Interviewer: The target is a beta-lactamase from Helicobacter sp. MIT 01-3238, possibly just one domain: MLEKACNDKKDKEIQAATCNVLGGVYLKGKGIFGAGKGVYQNYKKAYEYFKKSCDEIEAQNSQFGCFHLGYLHAQGKGTRQNSYLAKEYYGKACDMGNQGACNIYKDMQ

The starting nanobody, numbered sequentially along its chain, is: EVQLVESGGGLVQPGGSLRLSCAASGFTSNILAMAWFRQAPGKEREFVAESILSFIIRYGASVVGRFTMSRDDSKNTVYLQMNSLRAEDTAVYYCAALSRDDPTFDYDYWGQGTLVTVSS

Backbone model:
Amino acid sequence: MLEKACNDKKDKEIQAATCNVLGGVYLKGKGIFGAGKGVYQNYKKAYEYFKKSCDEIEAQNSQFGCFHLGYLHAQGKGTRQNSYLAKEYYGKACDMGNQGACNIYKDMQ
Amino acid sequence: EVQLVESGGGLVQPGGSLRLSCAASGFTSNILAMAWFRQAPGKEREFVAESILSFIIRYGASVVGRFTMSRDDSKNTVYLQMNSLRAEDTAVYYCAALSRDDPTFDYDYWGQGTLVTVSS
């Protein structure tokens, strides 16, 4: 169960990874990505789960939560649009080894 | 880029079994999920199964209990074991992959498909 794993503080890598997946579920508003059943789309919940993932600084998988927070801030989804915060979150993801985030960060000057 | 190559399709009788393979290559370390979809002639593409983070596996309602998806991480390969096959399982089966940093969480990488025909 995704919610249980996202809340399980015993394995930070699994916690960071599963919270990112939950963020994606609420971002798309479908079940687990390919399934036709799921939750209603909710950008605010997506943001909260991505932030939970990003805040696990000891986990390498947190880089993907930070990446998606950058995306949400850039697009104003689940939060007011803010290019400054978007750049900060992309920078965090980049520092953790996320090459896509590094490329975006560099282009944002 | 991720490249996906399916194999294992063929002709099988009702009640029979078939195992599909999908080998991923290229930028595979960034794959979040891999999935099987199928499309019969004149029908919309249908979700069959997905494996997320190697430990979360989901099935479409029409195949649950009959199909099993598994993954060999050492080979970057996923499998679809199809048991108790029925005529309605006839379709082209596609392997798909979703990147960990895809901003919309969409399956963007697709194989060429492998044909499964269930016929007496």

Where does it sit?

Designer: On a largely helical surface. CDR2 meets target A17, T18, V21 and the loop from I32 to A35, while CDR3 reaches target K28, F64, F67, H68 and Y71. All structures and outcomes here are computed, and none has been confirmed by experiment. The best design so far serves as the reference.

Interviewer: What about R100L and P103Y, in CDR3?

Designer: R100 hydrogen-bonds to target N61 and lies against F64; P103 touches target Y71. The pair ranks worse. Tyrosine adds target F67, but leucine cannot keep the N61 bond, and binder E50 loses its bond to target G34. Those polar losses may outweigh the added packing.

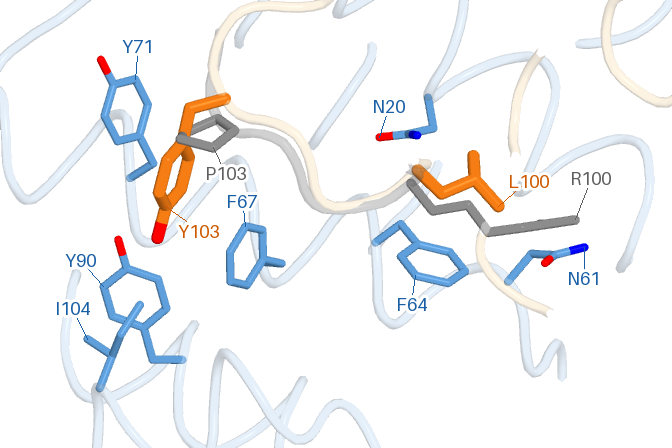
R100L and P103Y near target N61, F64, F67 and Y71, with old side chains gray, new ones orange and target residues blue. In every panel, a dashed line is a polar contact in that particular model; the text counts only contacts that most of the models share.

Interviewer: And D101Q alone?

Designer: D101 rests on target F67. The substitution is predicted to bind more tightly and becomes the reference. Glutamine adds target F64 and a hydrogen bond to N98. A longer, neutral side chain probably suits these aromatic rings better than a carboxylate.

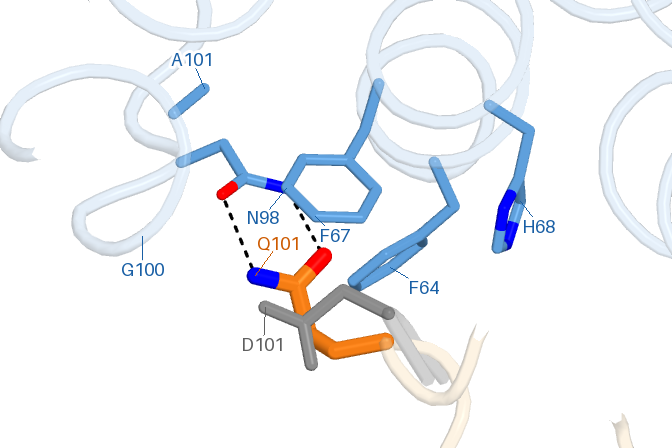
D101Q with target F64, F67, H68 and N98.

Interviewer: What happens with L32I, R100E and F105L?

Designer: L32, in CDR1, touches target V21 and F33. R100 contacts target N61, F64 and H68, and F105 nestles among target G24, L27, K28, F33, F50 and H68. The variant scores far below the reference, with no reliable placement. Leucine may underfill the ring's pocket, though any of the three could be responsible.

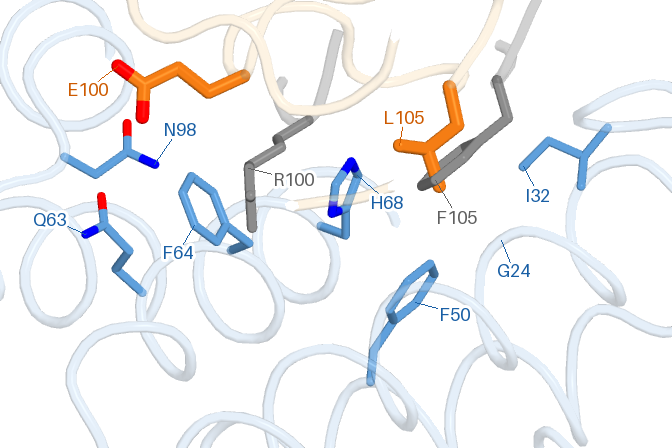
F105L and R100E with target G24, F50, F64 and H68.

Interviewer: Next, L53T and T104D?

Designer: L53 covers target A17, T18 and V21, while T104 grazes target K28. Predicted affinity is much lower, and the binder's position becomes uncertain. Threonine may be too short and polar for that helical patch.

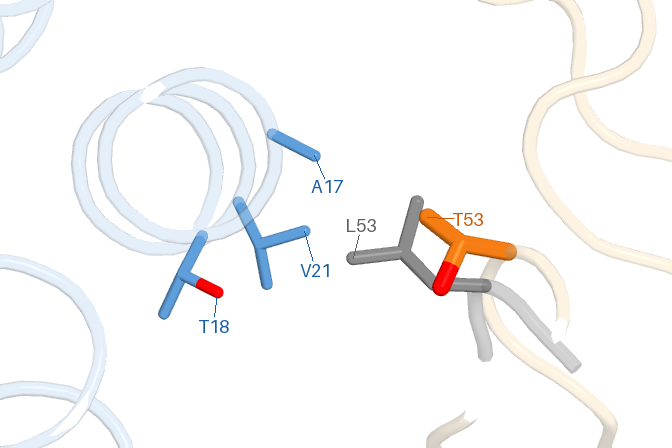
L53T with target A17, T18 and V21.

Interviewer: How about D102N with F105V?

Designer: D102 only brushes target H68, and F105 fills its pocket. This pair ranks far worse, without a dependable pose. Losing the ring seems the likelier cause, since it is the bigger change.

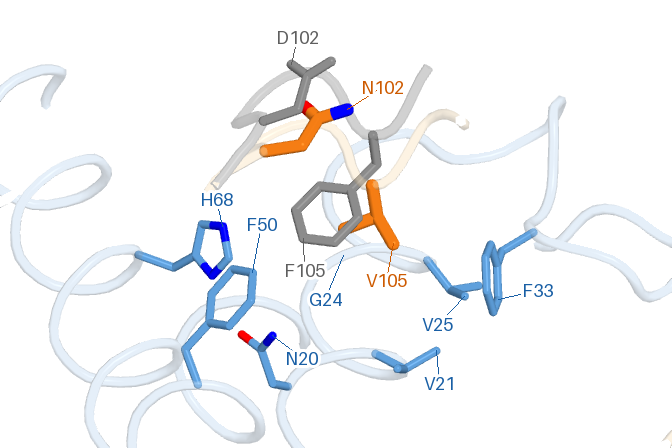
F105V and D102N with target G24, F33, F50 and H68.

Interviewer: And L32I, L53N and L98E?

Designer: These leucines cover the patch around target V21 and F33, with L98 on F33. The set is predicted to destabilize the complex severely, and no trustworthy arrangement emerges. Polar and charged groups plausibly fit poorly on this greasy surface.

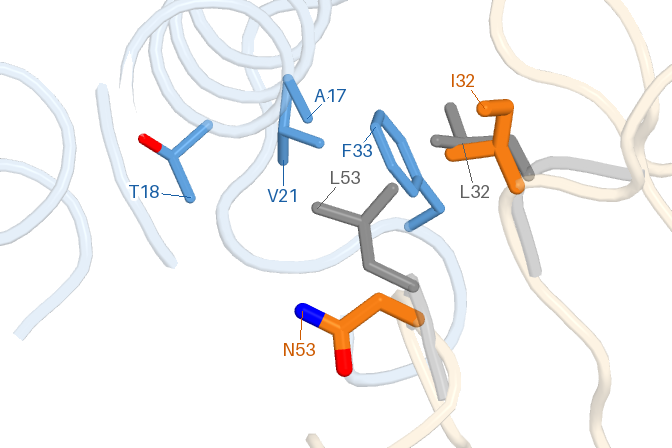
L53N and L32I, overlaid on the reference pose, with target A17, T18, V21 and F33.

Interviewer: What do L32A and I52V do?

Designer: Both original residues touch target V21 and F33, and I52 also meets target I32. Predicted affinity is higher, so both are kept. The smaller side chains barely reach the target, but binder F55 gains target A5, and R100's backbone bonds to target N20. Less bulk may let the loops settle differently.

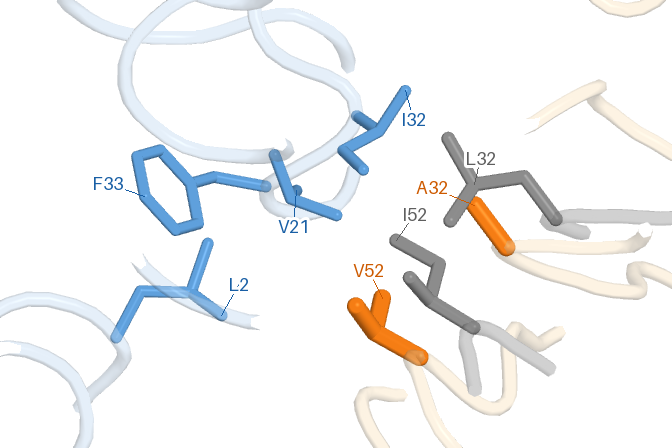
I52V and L32A with target L2, V21, I32 and F33.

Interviewer: Then A32M with F105M?

Designer: A32 skims target V21; F105 sits against target G24, L27, F50 and H68. The variant scores far below the reference and has no convincing pose. Methionine could crowd position 32, or substitute poorly for a flat, rigid ring at 105.

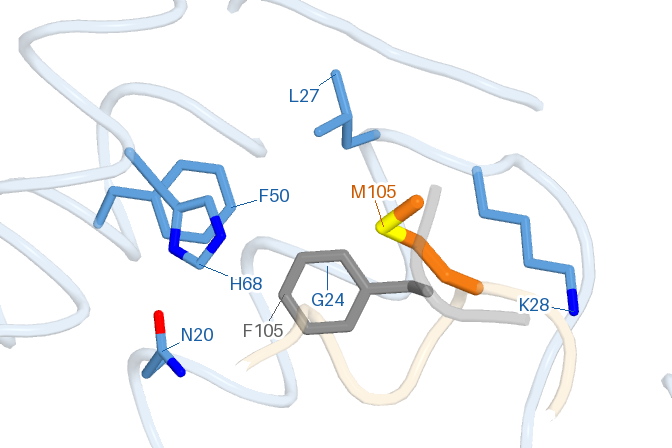
F105M, overlaid on the reference pose, with target G24, L27, F50 and H68.

Interviewer: What about L53I and L98F?

Designer: L53 spans target A17, T18 and V21, and L98 now touches target I32. The pair is predicted to bind much more weakly. Isoleucine loses V21, while phenylalanine moves to target F33. Both remain hydrophobic, so shape probably matters here.

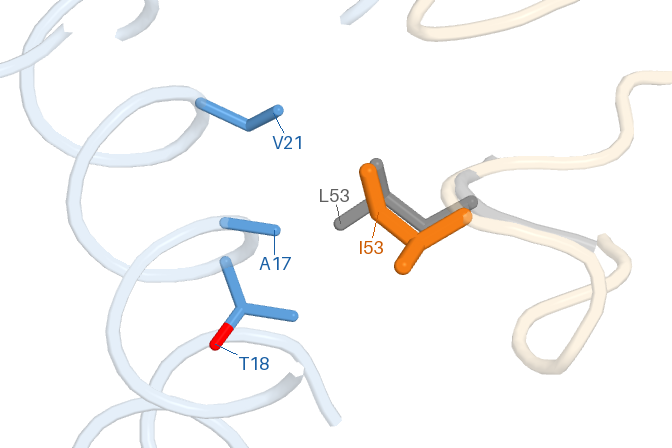
L53I with target A17, T18 and V21.

Interviewer: And A33L, V52I and L98M?

Designer: Binder A33 and V52 lightly touch target I32, and L98 leans on it. Together the substitutions rank far worse. L33 reaches target V21, I52 meets target F33, and M98 keeps target I32. The contacts don't explain the drop, though crowding is possible.

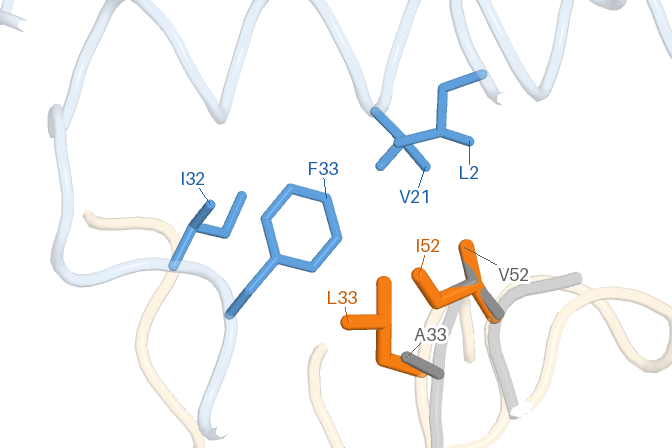
V52I and A33L with target L2, V21, I32 and F33.

Interviewer: How does N30S fare with R100L?

Designer: N30 and R100 both touch target F64, and R100 bonds to target N20 and N61. The pair is predicted to stabilize the complex and is carried forward. Leucine gives up N61 but lies against target A17, N20 and F64, keeping the backbone bond. Serine retains F64, and binder F27 joins it. R100L also appeared in the weaker first round, so its value may depend on the surrounding residues.

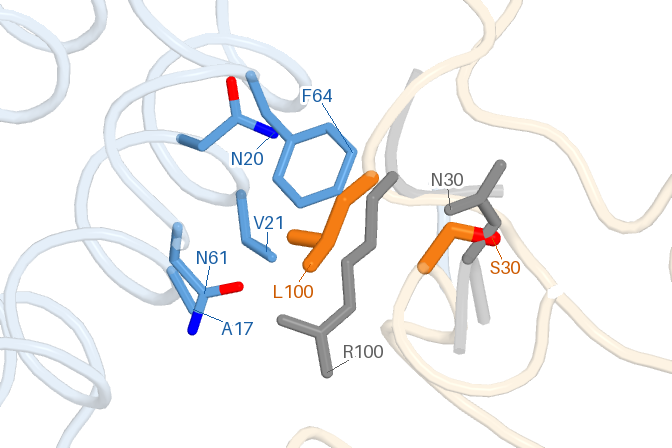
R100L and N30S with target A17, N20, N61 and F64.

Interviewer: Next, I57L and P103L?

Designer: I57 has no steady contact, and P103 rests on target Y71. This scores below the reference. L103 adds target F67, but binder F27 leaves target F64 and Q101 loses a backbone bond to target H68. The cause is unclear.

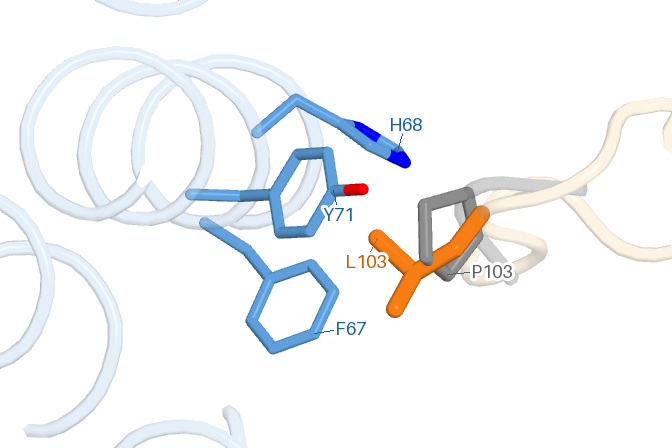
P103L with target F67, H68 and Y71.

Interviewer: And S54G with D102S?

Designer: S54 makes no lasting contact, while D102 grazes target H68. Predicted affinity is lower. S102's backbone bonds to H68 in place of Q101's, and F105 trades target L27 for N20. Glycine might loosen CDR2, but the effects aren't separated.

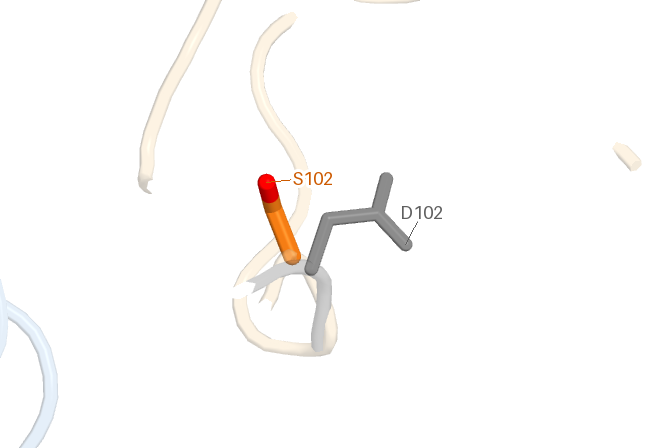
D102S, with no target residue near enough to draw.

Interviewer: What about F27L, S29Y and R58W?

Designer: F27 touches target F64, S29 brushes target N61 and F64, and R58 meets target A35. The combination ranks worse. Tyrosine gains F64 and a bond to target G100's backbone, but L27 loses contact. Tryptophan lands on target G34, perhaps displacing framework F47, which leaves that loop.

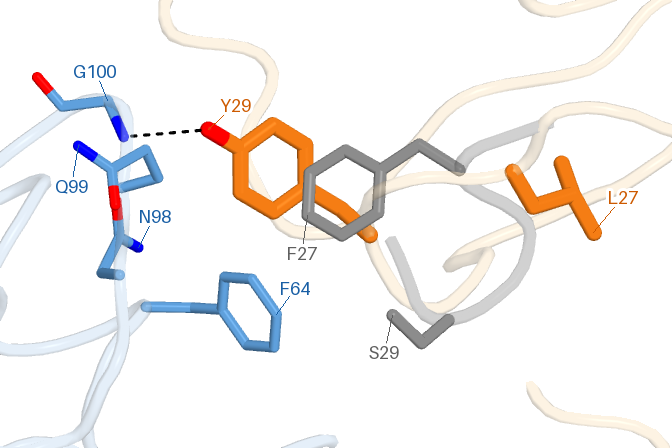
S29Y and F27L, with the old binder overlaid on the new pose, near target F64, N98 and G100.

Interviewer: And S30R with Y107I?

Designer: S30 lies on target F64, and Y107 on target F33. The variant is predicted to bind far more weakly. Neither replacement keeps that contact, and E50's bond to target G34 disappears, suggesting a shifted fit.

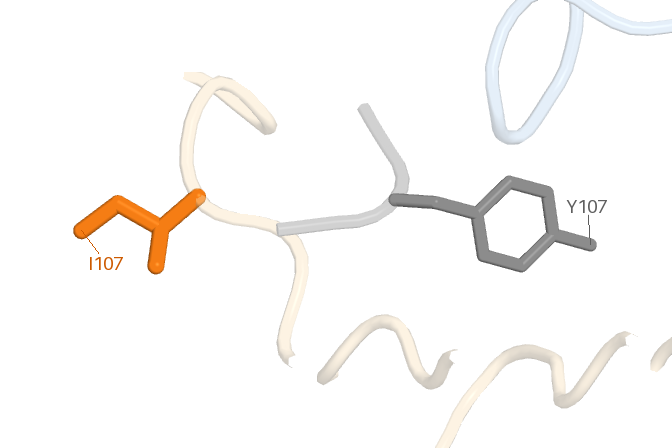
Y107I, with the old binder overlaid on the new pose and no target residue near enough to draw.

Interviewer: What happens with S30G and Q101G?

Designer: Both residues touch target F64, and Q101 also contacts target F67, H68 and N98. The pair scores far below the reference. The glycines only skim the surface, and the N98 bond is gone. Lost packing and added flexibility probably both hurt.

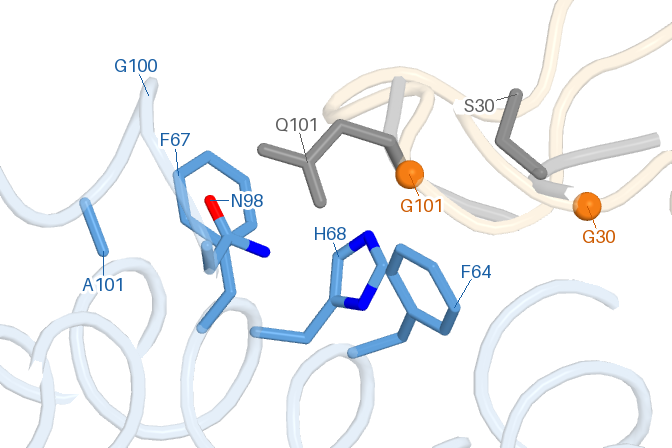
Q101G and S30G with target F64, F67, H68 and N98.

Interviewer: And R58N, D102S and P103L?

Designer: R58 touches target A35, D102 brushes target H68, and P103 meets target Y71. This ranks better and becomes the reference. N58 keeps A35, S102's backbone bonds to H68, and L103 covers target F67 and Y71. Both CDR3 substitutions appeared separately in weaker variants, so they may cooperate, or R58N may supply the gain.

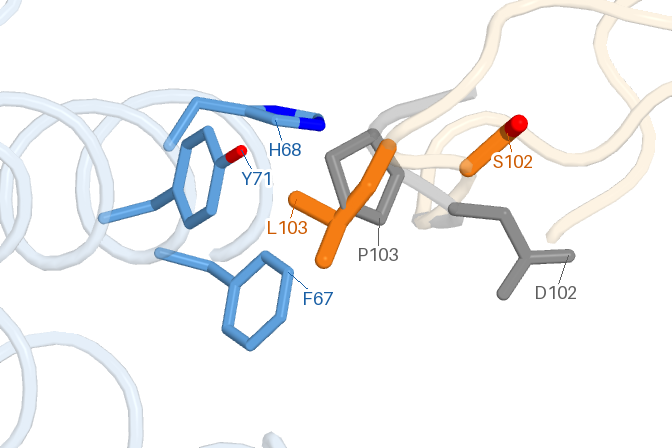
P103L and D102S with target F67, H68 and Y71.

Interviewer: Which design is best overall?

Designer: That one, which ranks far better than the start and has a confidently predicted interface. It carries N30S, L32A, I52V, R58N, R100L, D101Q, D102S and P103L: EVQLVESGGGLVQPGGSLRLSCAASGFTSSIAAMAWFRQAPGKEREFVAESVLSFIINYGASVVGRFTMSRDDSKNTVYLQMNSLRAEDTAVYYCAALSLQSLTFDYDYWGQGTLVTVSS

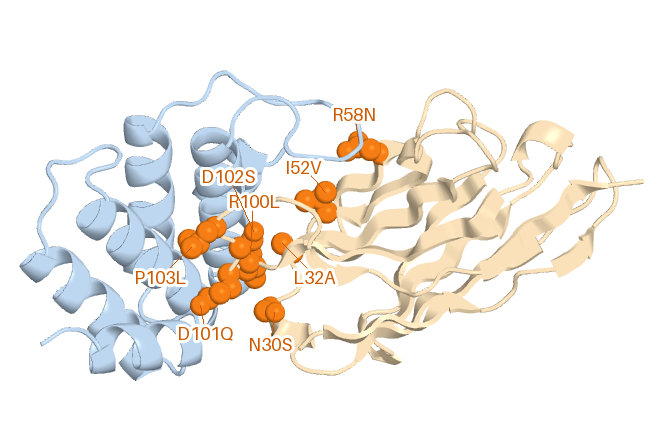
The final complex, with the target pale blue, the binder pale orange and the changed side chains as orange spheres.

Interviewer: So what does this target want?

Designer: The predictions favor an aromatic F105 in the pocket by target G24, L27, F50 and H68, and leucines at 53 and 98 over the V21 and F33 patch. Every variant replacing these ranks far worse, though always with other substitutions present. Around target F64, F67 and Y71, they favor neutral side chains: Q101, reaching target N98, has the clearest support, while S30, L100, S102 and L103 help only as parts of tested combinations.

The best model also keeps binder F47 and E50 on the target's G34 loop, and a salt bridge from D106 to target K28. The predictions favor small residues at binder 32, 33 and 52, so avoid bulk there, along with charges on the hydrophobic patch and glycine at 101.